# Designing a minibinder against a B12-binding domain-containing protein

The target is a B12-binding domain-containing protein from Streptomycetaceae, and the sequence shown may be one domain of it.

Target sequence: MSTDATLDVIVSGTESDSHTWNLVFLQLQLEDWGHRVRNLGPCLPGAELAAECRREAPDLIVLSSVNGHGESDGLSAVAELRAVPELADTPIVIGGKLGTGRQLQAGAGGGGGESMTRRLLDAGFSAVFHESAGLPEFERYVSALGAVKAGRTGRVLEELRAAPTP

Starting minibinder, 69 residues: MSPPELFISVRRELAEMGDDRELRRAFLDLFRDYLENIDEEGGDPDEYVEEMLRLFREEVEERRRRRRQ

This is the structural model for those sequences.
């Protein structure tokens, strides 16, 4: 019997990205994991995302971008979201194809993706999940949030710090 | 098929799998693989999803046939 709580999750595209099926996939995947999803669609300005969050605060906000402009759009959106006091402690994550191949290979040793991740985290994202390789990590992240909401905070925090064990 | 109708079809397909966790995971894995192929090949996203549904339905029916034998 599961003791994890159902999360109320917002899934949103980014302002410059018109792709839709990545959002549908995330919605279906989150629903299959047992969560409730509000899919706000593509091309959503950060201010409109923030307005929906103020109207009914979610447990988790998931941005997805696959058009290569995810960092720029993400930085703008997270600035809007963190300006909302009710969202100060709310997890906000971003995933997908966040940069072009050239941007991700930039820098010494091809470290452009790590630099992008650091900038996004510094701006207020709770986690960053690059492409499909990040789905197992995303699943673990969402599972941990469900446990935290169910009131098992101390054990969950200890498990997250200790190891990648399920 | 129109995009709203296609979305409904995808949701219905998943719902019809009920408690079969292995089948639902297989469907979502296939869906993810198709989305990755759209990005690489640049095709029409809706046509890729329609083809994904068709292939998945054929695979499910083939497995049922084998089990009936």
């Amino acid at each position: 019997m599961s003791t994890d709580a159902t999360l109320d999750v917002i899934v949103s595209g980014t302002e410059s990205d018109s792709h839709t099926w990545n959002l549908v996939f995330l919605q279906l995947q989150l629903e299959d994991w047992g969560h409730r999803v509000r899919n706000l669609g593509p091309c959503l300005p950060g201010a409109e995302l923030a307005a929906e969050c103020r109207r009914e605060a979610p447990d988790l906000i998931v941005l997805s971008s696959v058009n290569g402009h995810g960092e720029s759009d993400g930085l703008s959106a997270v600035a809007e979201l963190r300006a909302v006091p009710e969202l100060a402690d709310t997890p906000i994550v971003i995933g997908g194809k966040l940069g072009t191949g050239r941007q991700l290979q930039a820098g010494a040793g091809g470290g452009g993706g790590e630099s992008m991740t650091r900038r996004l985290l510094d701006a207020g994202f709770s986690a960053v999940f690059h492409e499909s390789a990040g789905l197992p990590e995303f699943e673990r992240y969402v599972s941990a949030l469900g446990a935290v909401k169910a009131g098992r905070t101390g054990r969950v925090l200890e498990e997250l710090r200790a190891a990648p064990t399920p | 098929m129109s995009p709203p109708e296609l979305f409904i079809s995808v949701r219905r397909e998943l719902a019809e799998m009920g408690d079969d966790r292995e089948l639902r995971r297989a469907f979502l894995d296939l869906f993810r693989d198709y989305l990755e192929n759209i990005d690489e090949e640049g095709g029409d996203p809706d046509e890729y999803v329609e083809e994904m549904l068709r292939l998945f339905r054929e695979e499910v029916e083939e497995r049922r046939r084998r089990r009936r034998q």

Every structure and every binding outcome described here was computed by a structure prediction model; none was measured in a laboratory.

## Design 1: histidine in place of Leu35

The first parent sequence was the starting minibinder. Its Leu35, on helix 2, packed against the target's Trp21 and Phe25. The change put histidine there.

This design was predicted to bind far worse, so the parent sequence stayed as it was. His35 sat against the target's Ser132 instead, and the whole binder shifted. Leu6 and Val10 left Trp21, and Arg11 lost its salt bridge with Glu31. Histidine is more polar than leucine, which probably suits a greasy, aromatic patch poorly.

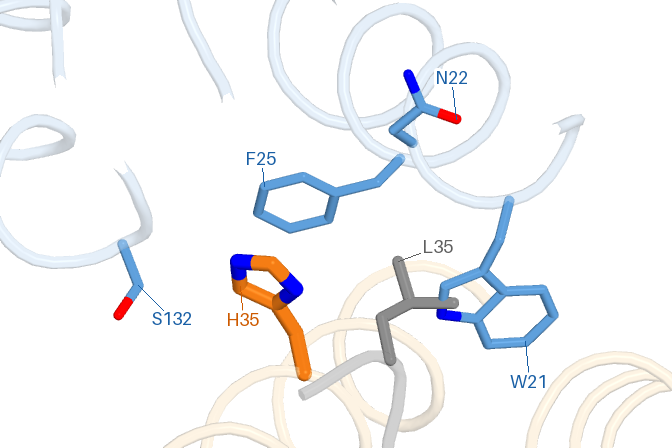
Histidine in place of Leu35, with the old side chain in gray, the new one in orange and the target's Trp21, Asn22, Phe25 and Ser132 in blue. In every panel, a dashed line is a polar contact in that particular model; the description keeps to bonds found in a majority of the models.

## Design 2: tyrosine in place of Phe7, isoleucine in place of Val49

Two changes came together. Phe7, on helix 1, packed on the target's Val24; Val49, on helix 3, packed on Trp21.

The pair was predicted to be helpful, and both changes were carried into the parent sequence. Tyr7 still packed on Val24 and Ile49 on Trp21, while the binder's Arg11 gained a contact with the target's Leu28. Isoleucine is slightly larger than valine and may cover Trp21 a little better, but the two changes were never separated, so neither can claim the credit.

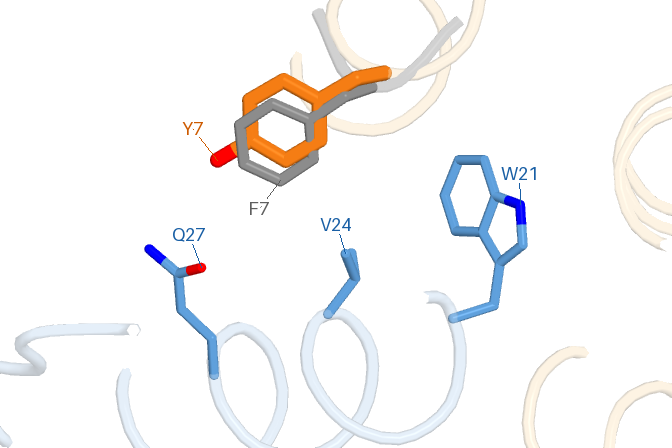
Tyrosine in place of Phe7, near the target's Trp21, Val24 and Gln27.

## Design 3: arginine in place of Asp39, phenylalanine in place of Ile49

Asp39, on helix 2, made a hydrogen bond to the target's His19. Ile49 was the residue just gained, packing on Trp21.

With both replaced, the design was predicted to bind far worse, and the parent sequence was kept. Arg39 made no steady contact, and Phe49 moved over to Val24. The binder shifted as well: Leu6 and Val10 came off Trp21, and Tyr7 left Val24 for Thr20 and the backbone of Asn39 on the target. Arginine reverses the charge of aspartate, which may have cost the contact at 39, though the bulkier residue at 49 could be equally to blame.

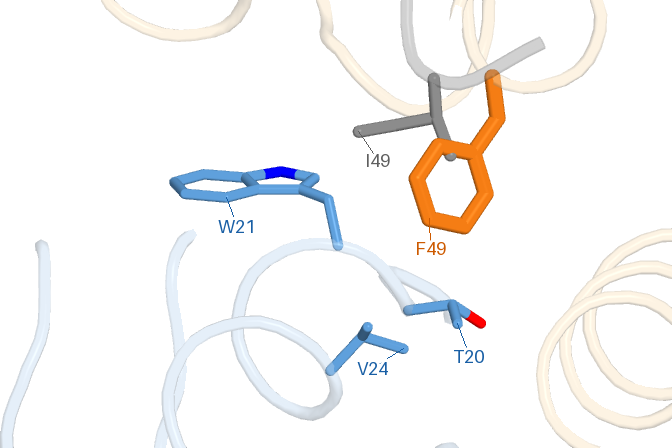
Phenylalanine in place of Ile49, with the old binder laid onto the new pose and the target's Thr20, Trp21 and Val24 drawn.

## Design 4: methionine in place of Leu6, alanine in place of Asp46

Here both positions touched the same target residue. Leu6, on helix 1, packed on Trp21, and Asp46, on helix 3, made a hydrogen bond to it.

The pair was predicted to be very harmful, and neither change was kept. Met6 and Ala46 both ended without a steady target contact. Val10 also left Trp21, and Arg11 lost both Leu28 and its salt bridge with Glu31. Tyr7 picked up Gln27, Leu28 and a hydrogen bond to Glu31, which evidently did not compensate. Alanine's side chain cannot form a hydrogen bond, a likely part of the loss, but the share owed to methionine is unknown.

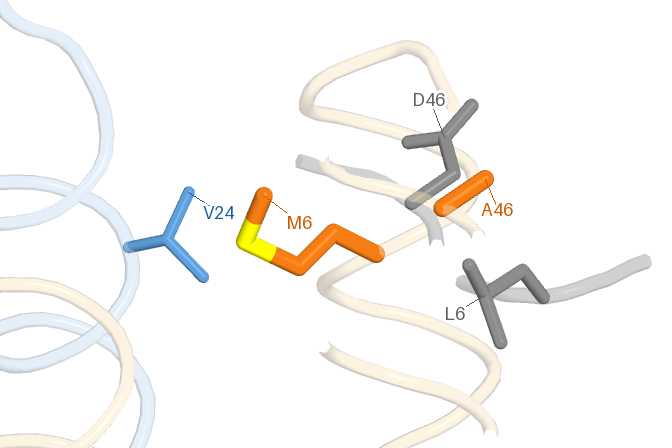
Methionine in place of Leu6 and alanine in place of Asp46, with the old binder laid onto the new pose and the target's Val24 drawn.

## Design 5: tryptophan in place of Phe31

This was a single change in the middle of the interface. Phe31, on helix 2, packed on four target residues at once: Trp21, Val24, Phe25 and Leu28.

Tryptophan was predicted to bind far worse, and the parent sequence kept its phenylalanine. Trp31 still reached Val24, Phe25 and Leu28 but lost Trp21, and Val10 lost Trp21 too. Tyr7 turned to Gln27, Leu28 and Glu31. Tryptophan is aromatic like phenylalanine but larger, so the likeliest problem is room.

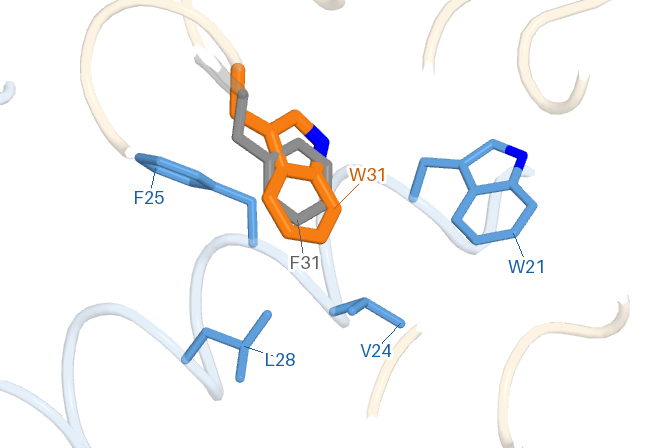
Tryptophan in place of Phe31, beside the target's Trp21, Val24, Phe25 and Leu28.

## Design 6: lysine in place of Arg24, tryptophan in place of Ile49

Arg24, on helix 2, packed on the target's Asp32 and formed a salt bridge with it. Ile49 packed on Trp21.

Together these changes were predicted to bind far worse, and the parent sequence was unchanged. The model could not place the binder reliably, so there are no new contacts to interpret. Lysine keeps the positive charge, whereas tryptophan is far bulkier than isoleucine; size at position 49 is therefore a reasonable suspect, but an unproven one.

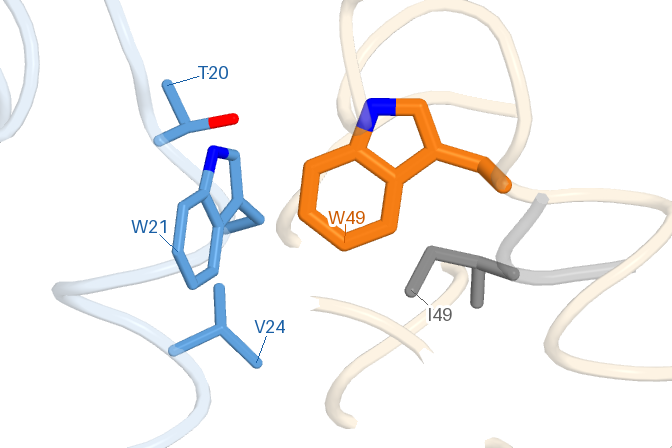
Tryptophan in place of Ile49, with the target's Thr20, Trp21 and Val24.

## Design 7: glutamine in place of Glu40, leucine in place of Asp46

Glu40, on helix 2, had no steady contact with the target. Asp46 held its hydrogen bond to Trp21.

This design was predicted to bind worse, though the drop was not among the large ones, and the parent sequence stayed. Gln40 still touched nothing steadily, and Leu46 only grazed Trp21. Elsewhere, Val10 lost Trp21, Arg11 lost the target's Leu28, and the binder's Leu28 lost Phe25. A leucine side chain cannot replace the hydrogen bond, which may explain much of the result.

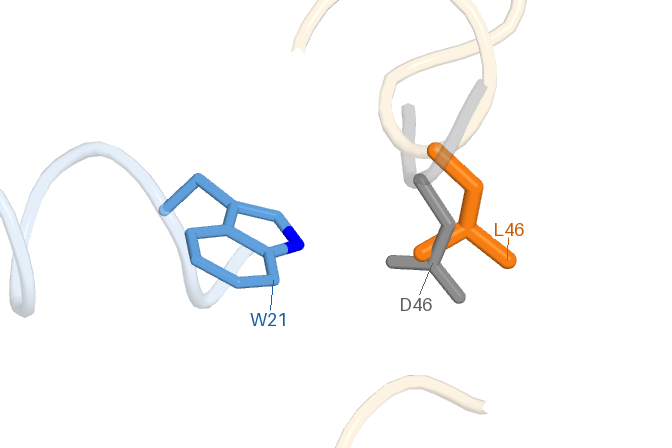
Leucine in place of Asp46, next to the target's Trp21.

## Design 8: phenylalanine in place of Ser2, asparagine in place of Asp46

Ser2 lies in the loop before helix 1 and had no steady target contact. Asp46 was changed once more, this time to its uncharged relative.

The pair was predicted to be harmless, neither raising nor lowering binding noticeably, and the parent sequence was not updated. Phe2 made only a glancing contact with the target's Thr20, while Asn46 kept the hydrogen bond to Trp21. Asparagine is polar and close to aspartate in size, so the hydrogen bond probably matters more here than the negative charge.

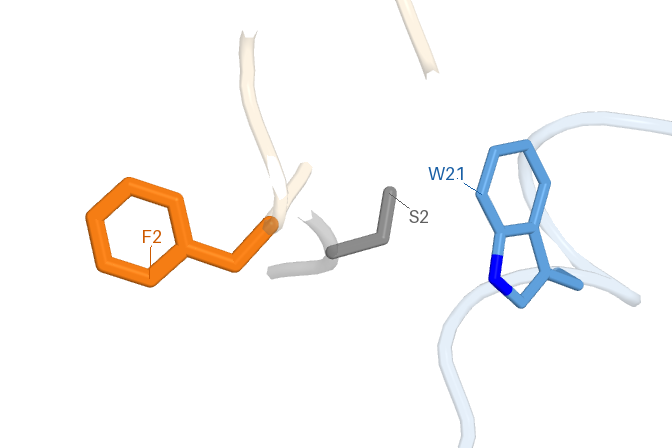
Phenylalanine in place of Ser2, with the target's Trp21 drawn.

## Design 9: glutamine in place of Ser2, aspartate in place of Glu36

Ser2 was changed again, alongside Glu36 on helix 2, which packed on the target's Ser132 and made a hydrogen bond to it.

Binding was predicted to be about the same, and the parent sequence carried on without either change. Gln2 found no steady contact. Asp36 kept the hydrogen bond to Ser132 but not the packing. Aspartate has the same acidic group on a shorter side chain, which would fit so small an effect.

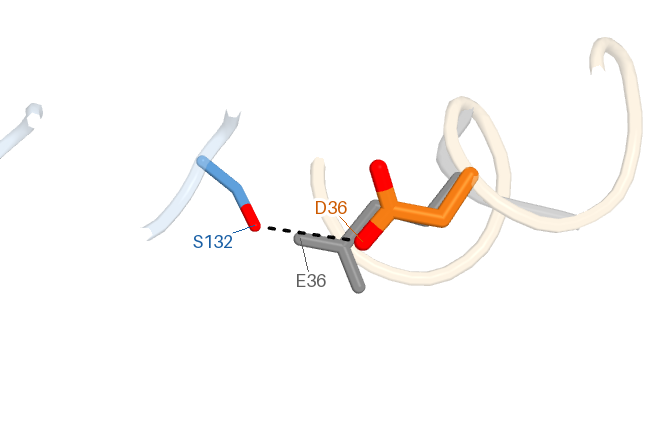
Aspartate in place of Glu36, near the target's Ser132.

## Design 10: lysine in place of Leu14

Leu14, on helix 1, packed on the target's Leu28, one leucine against another. Lysine was the only change.

It was predicted to bind far worse and was dropped. Lys14 had no steady contact, and the binder shifted: Leu6 and Val10 left Trp21, and Tyr7 left Val24. Arg24 moved onto Leu28 and Glu31, while Arg25 formed a salt bridge with Asp32. A charged side chain is a poor partner for leucine, and the new charge pairing did not make up for it.

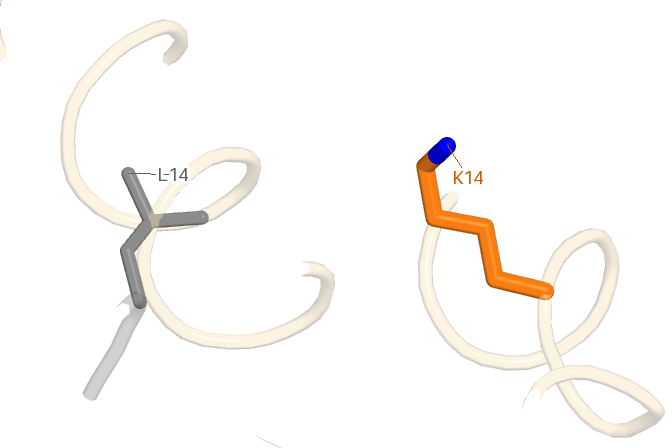
Lysine in place of Leu14, with the old binder laid onto the new pose and no target residue close enough to draw.

## Design 11: asparagine in place of Phe31, methionine in place of Leu35

These neighbours on helix 2 shared Trp21 and Phe25 on the target, and Phe31 also packed on Val24 and Leu28.

The double change was predicted to be very harmful, and the parent sequence kept both residues. No dependable placement came out of the model, so contacts cannot be compared. Asparagine is small and polar where a large aromatic ring had been, a probable cause, though methionine's part was not isolated.

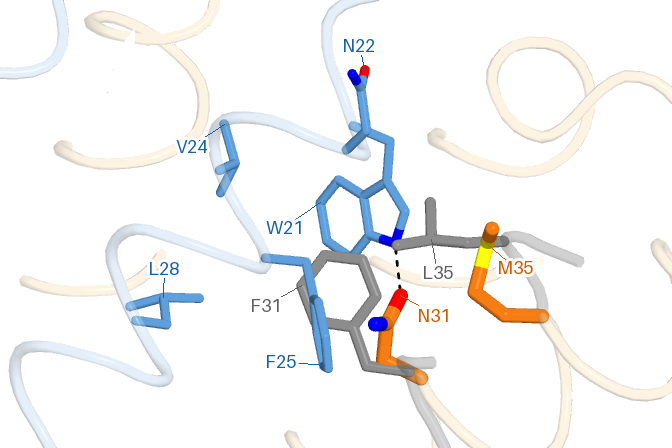
Asparagine in place of Phe31 and methionine in place of Leu35, with the target's Trp21, Asn22, Val24, Phe25 and Leu28.

## Design 12: aspartate in place of Leu55, valine in place of Arg63

Both positions lie further along helix 3, and neither residue had a steady contact with the target.

The pair was predicted to bind better, and both changes joined the parent sequence. Asp55 and Val63 made no steady target contacts either. The contacts therefore do not explain the gain, and nothing shows which change produced it.

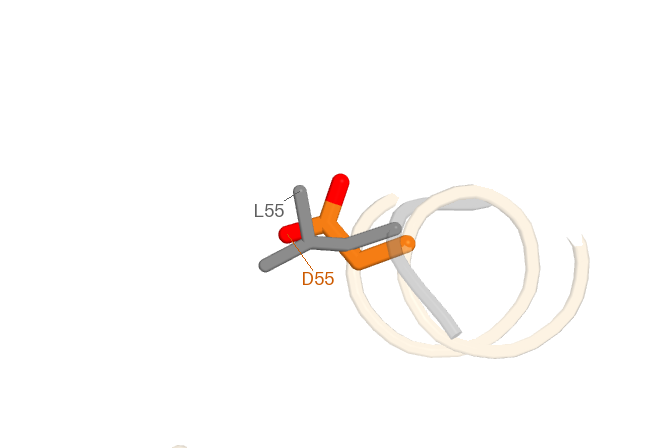
Aspartate in place of Leu55, with no target residue close enough to draw.

## Design 13: lysine in place of Leu14, isoleucine in place of Leu28

Lysine returned at position 14, now with a second change. The binder's Leu28, on helix 2, packed on the target's Phe25, Leu28, Gln29 and Asp32.

The result was predicted to be far worse binding, and the parent sequence did not change. Again the model gave no trustworthy placement. Lysine at 14 had already been very harmful by itself, so it probably accounts for much of this, and the design says little about isoleucine at 28.

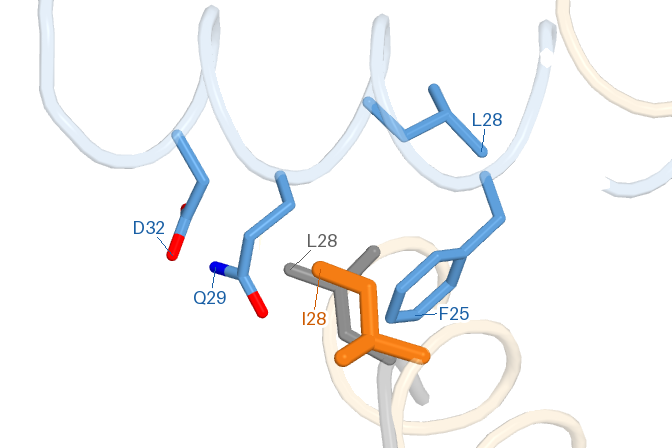
Isoleucine in place of the binder's Leu28, near the target's Phe25, Leu28, Gln29 and Asp32.

## Design 14: alanine in place of Leu14, tyrosine in place of Pro45

Leu14 was still packed on the target's Leu28. Pro45, at the start of helix 3, made only slight contact with Trp21.

This pair was predicted to bind far worse, and neither change was kept. Yet Ala14 still touched Leu28, Tyr45 packed on His19 and Trp21, and Tyr7 also reached Trp21. Alanine offers much less greasy surface than leucine, which may have weakened that spot, but the contacts alone do not account for so large a drop.

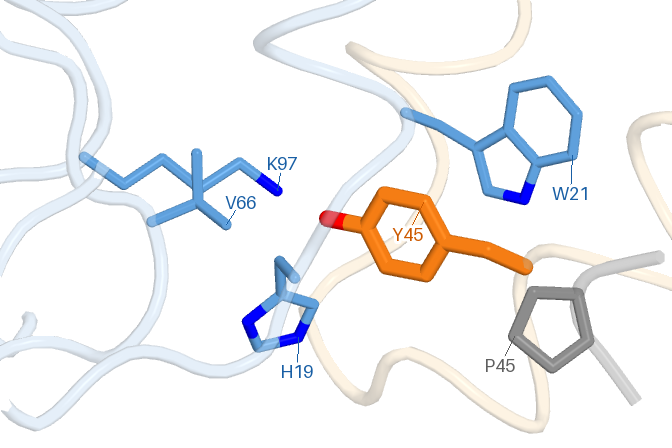
Tyrosine in place of Pro45, with the target's His19, Trp21, Val66 and Lys97.

## Design 15: phenylalanine in place of Leu35, leucine in place of Glu36

Leu35 packed on Trp21 and Phe25. In the current parent sequence, Glu36 sat close to the target's Glu131, two negative charges side by side.

Even so, replacing both was predicted to be very harmful, and the parent sequence stood. Phe35 packed on Trp21 and Asn22 but lost Phe25, and Leu36 packed on Ser132. Around them, Val10 lost Trp21, the binder's Leu28 lost Phe25, and Asp46 lost its hydrogen bond to Trp21. Phenylalanine is bulkier than leucine and may have crowded its neighbours, though leucine at 36 cannot be cleared.

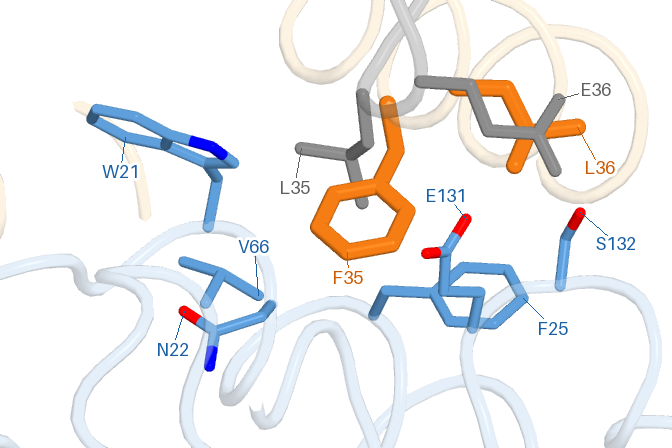
Phenylalanine in place of Leu35 and leucine in place of Glu36, with the target's Trp21, Asn22, Phe25, Val66, Glu131 and Ser132.

## Design 16: leucine in place of Asn37

Asn37, on helix 2, had no steady contact with the target. It was the only residue changed.

Leucine was predicted to bind better and became part of the parent sequence. Leu37 made no steady contact itself, but the neighbouring Leu35 added Asn22 to its contacts. Leucine generally favors a helix more than asparagine does, so a steadier helix 2 is one possible reason.

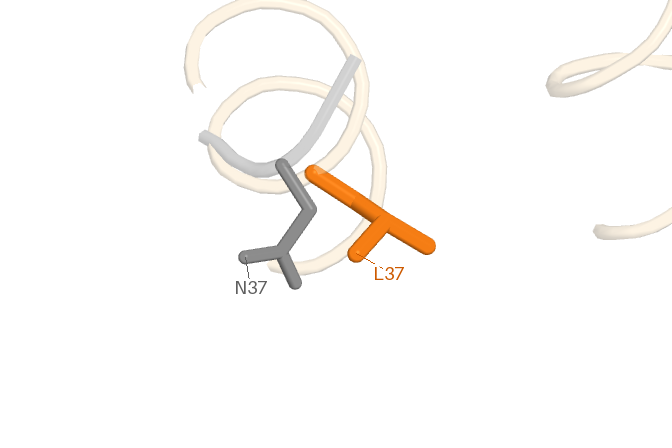
Leucine in place of Asn37, with no target residue close enough to draw.

## The best design and what this target wants

Design 16 was the best of the series, predicted to bind far better than the starting minibinder. It carries five changes: Tyr7, Leu37, Ile49, Asp55 and Val63.

Best design: MSPPELYISVRRELAEMGDDRELRRAFLDLFRDYLELIDEEGGDPDEYIEEMLRDFREEVEEVRRRRRQ

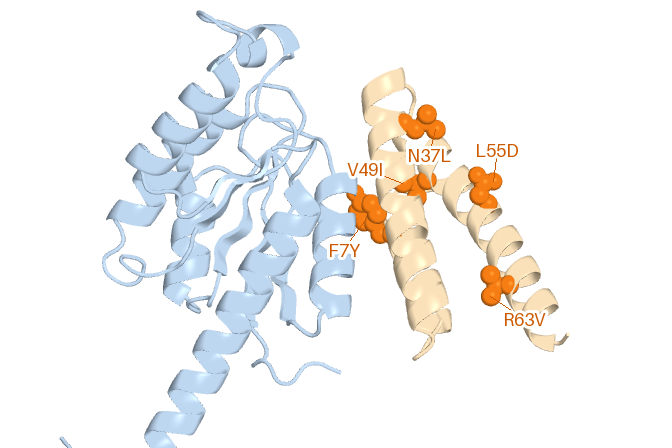
The whole complex, with the target in pale blue, the binder in pale orange and the side chains that differ from the start as orange spheres.

The predictions favor a greasy core built around the target's Trp21, Val24, Phe25 and Leu28. Phenylalanine at 31 and leucine at 35 serve it from helix 2. Tryptophan at 31 and histidine at 35 were each very harmful alone; the other replacements there also failed, but in pairs. Leucine at 14 covers the target's Leu28: lysine was clearly unsuitable, and alanine did poorly in company. Leu6, Val10 and the binder's Leu28 complete the greasy surface, although changes at 6 and 28 were never tested alone.

Around that core, polar partners matter. Position 46 seems to need a side chain that can hydrogen-bond to Trp21: aspartate and asparagine kept that bond, while alanine and leucine lost it in weaker pairs. Arginines at 11 and 24 suit the acidic Glu31 and Asp32, and in the best design Asp39 pairs with Lys97. At 49, isoleucine arrived in a helpful pair, while phenylalanine and tryptophan appeared in very harmful ones, so moderate size looks safer.

Away from the contacts, leucine at 37 helped by itself, and the pair at 55 and 63 helped for reasons the contacts do not show. What the predictions advise against is charge in the greasy core, oversized rings where a smaller side chain already fits, and the assumption that more contacts mean stronger binding.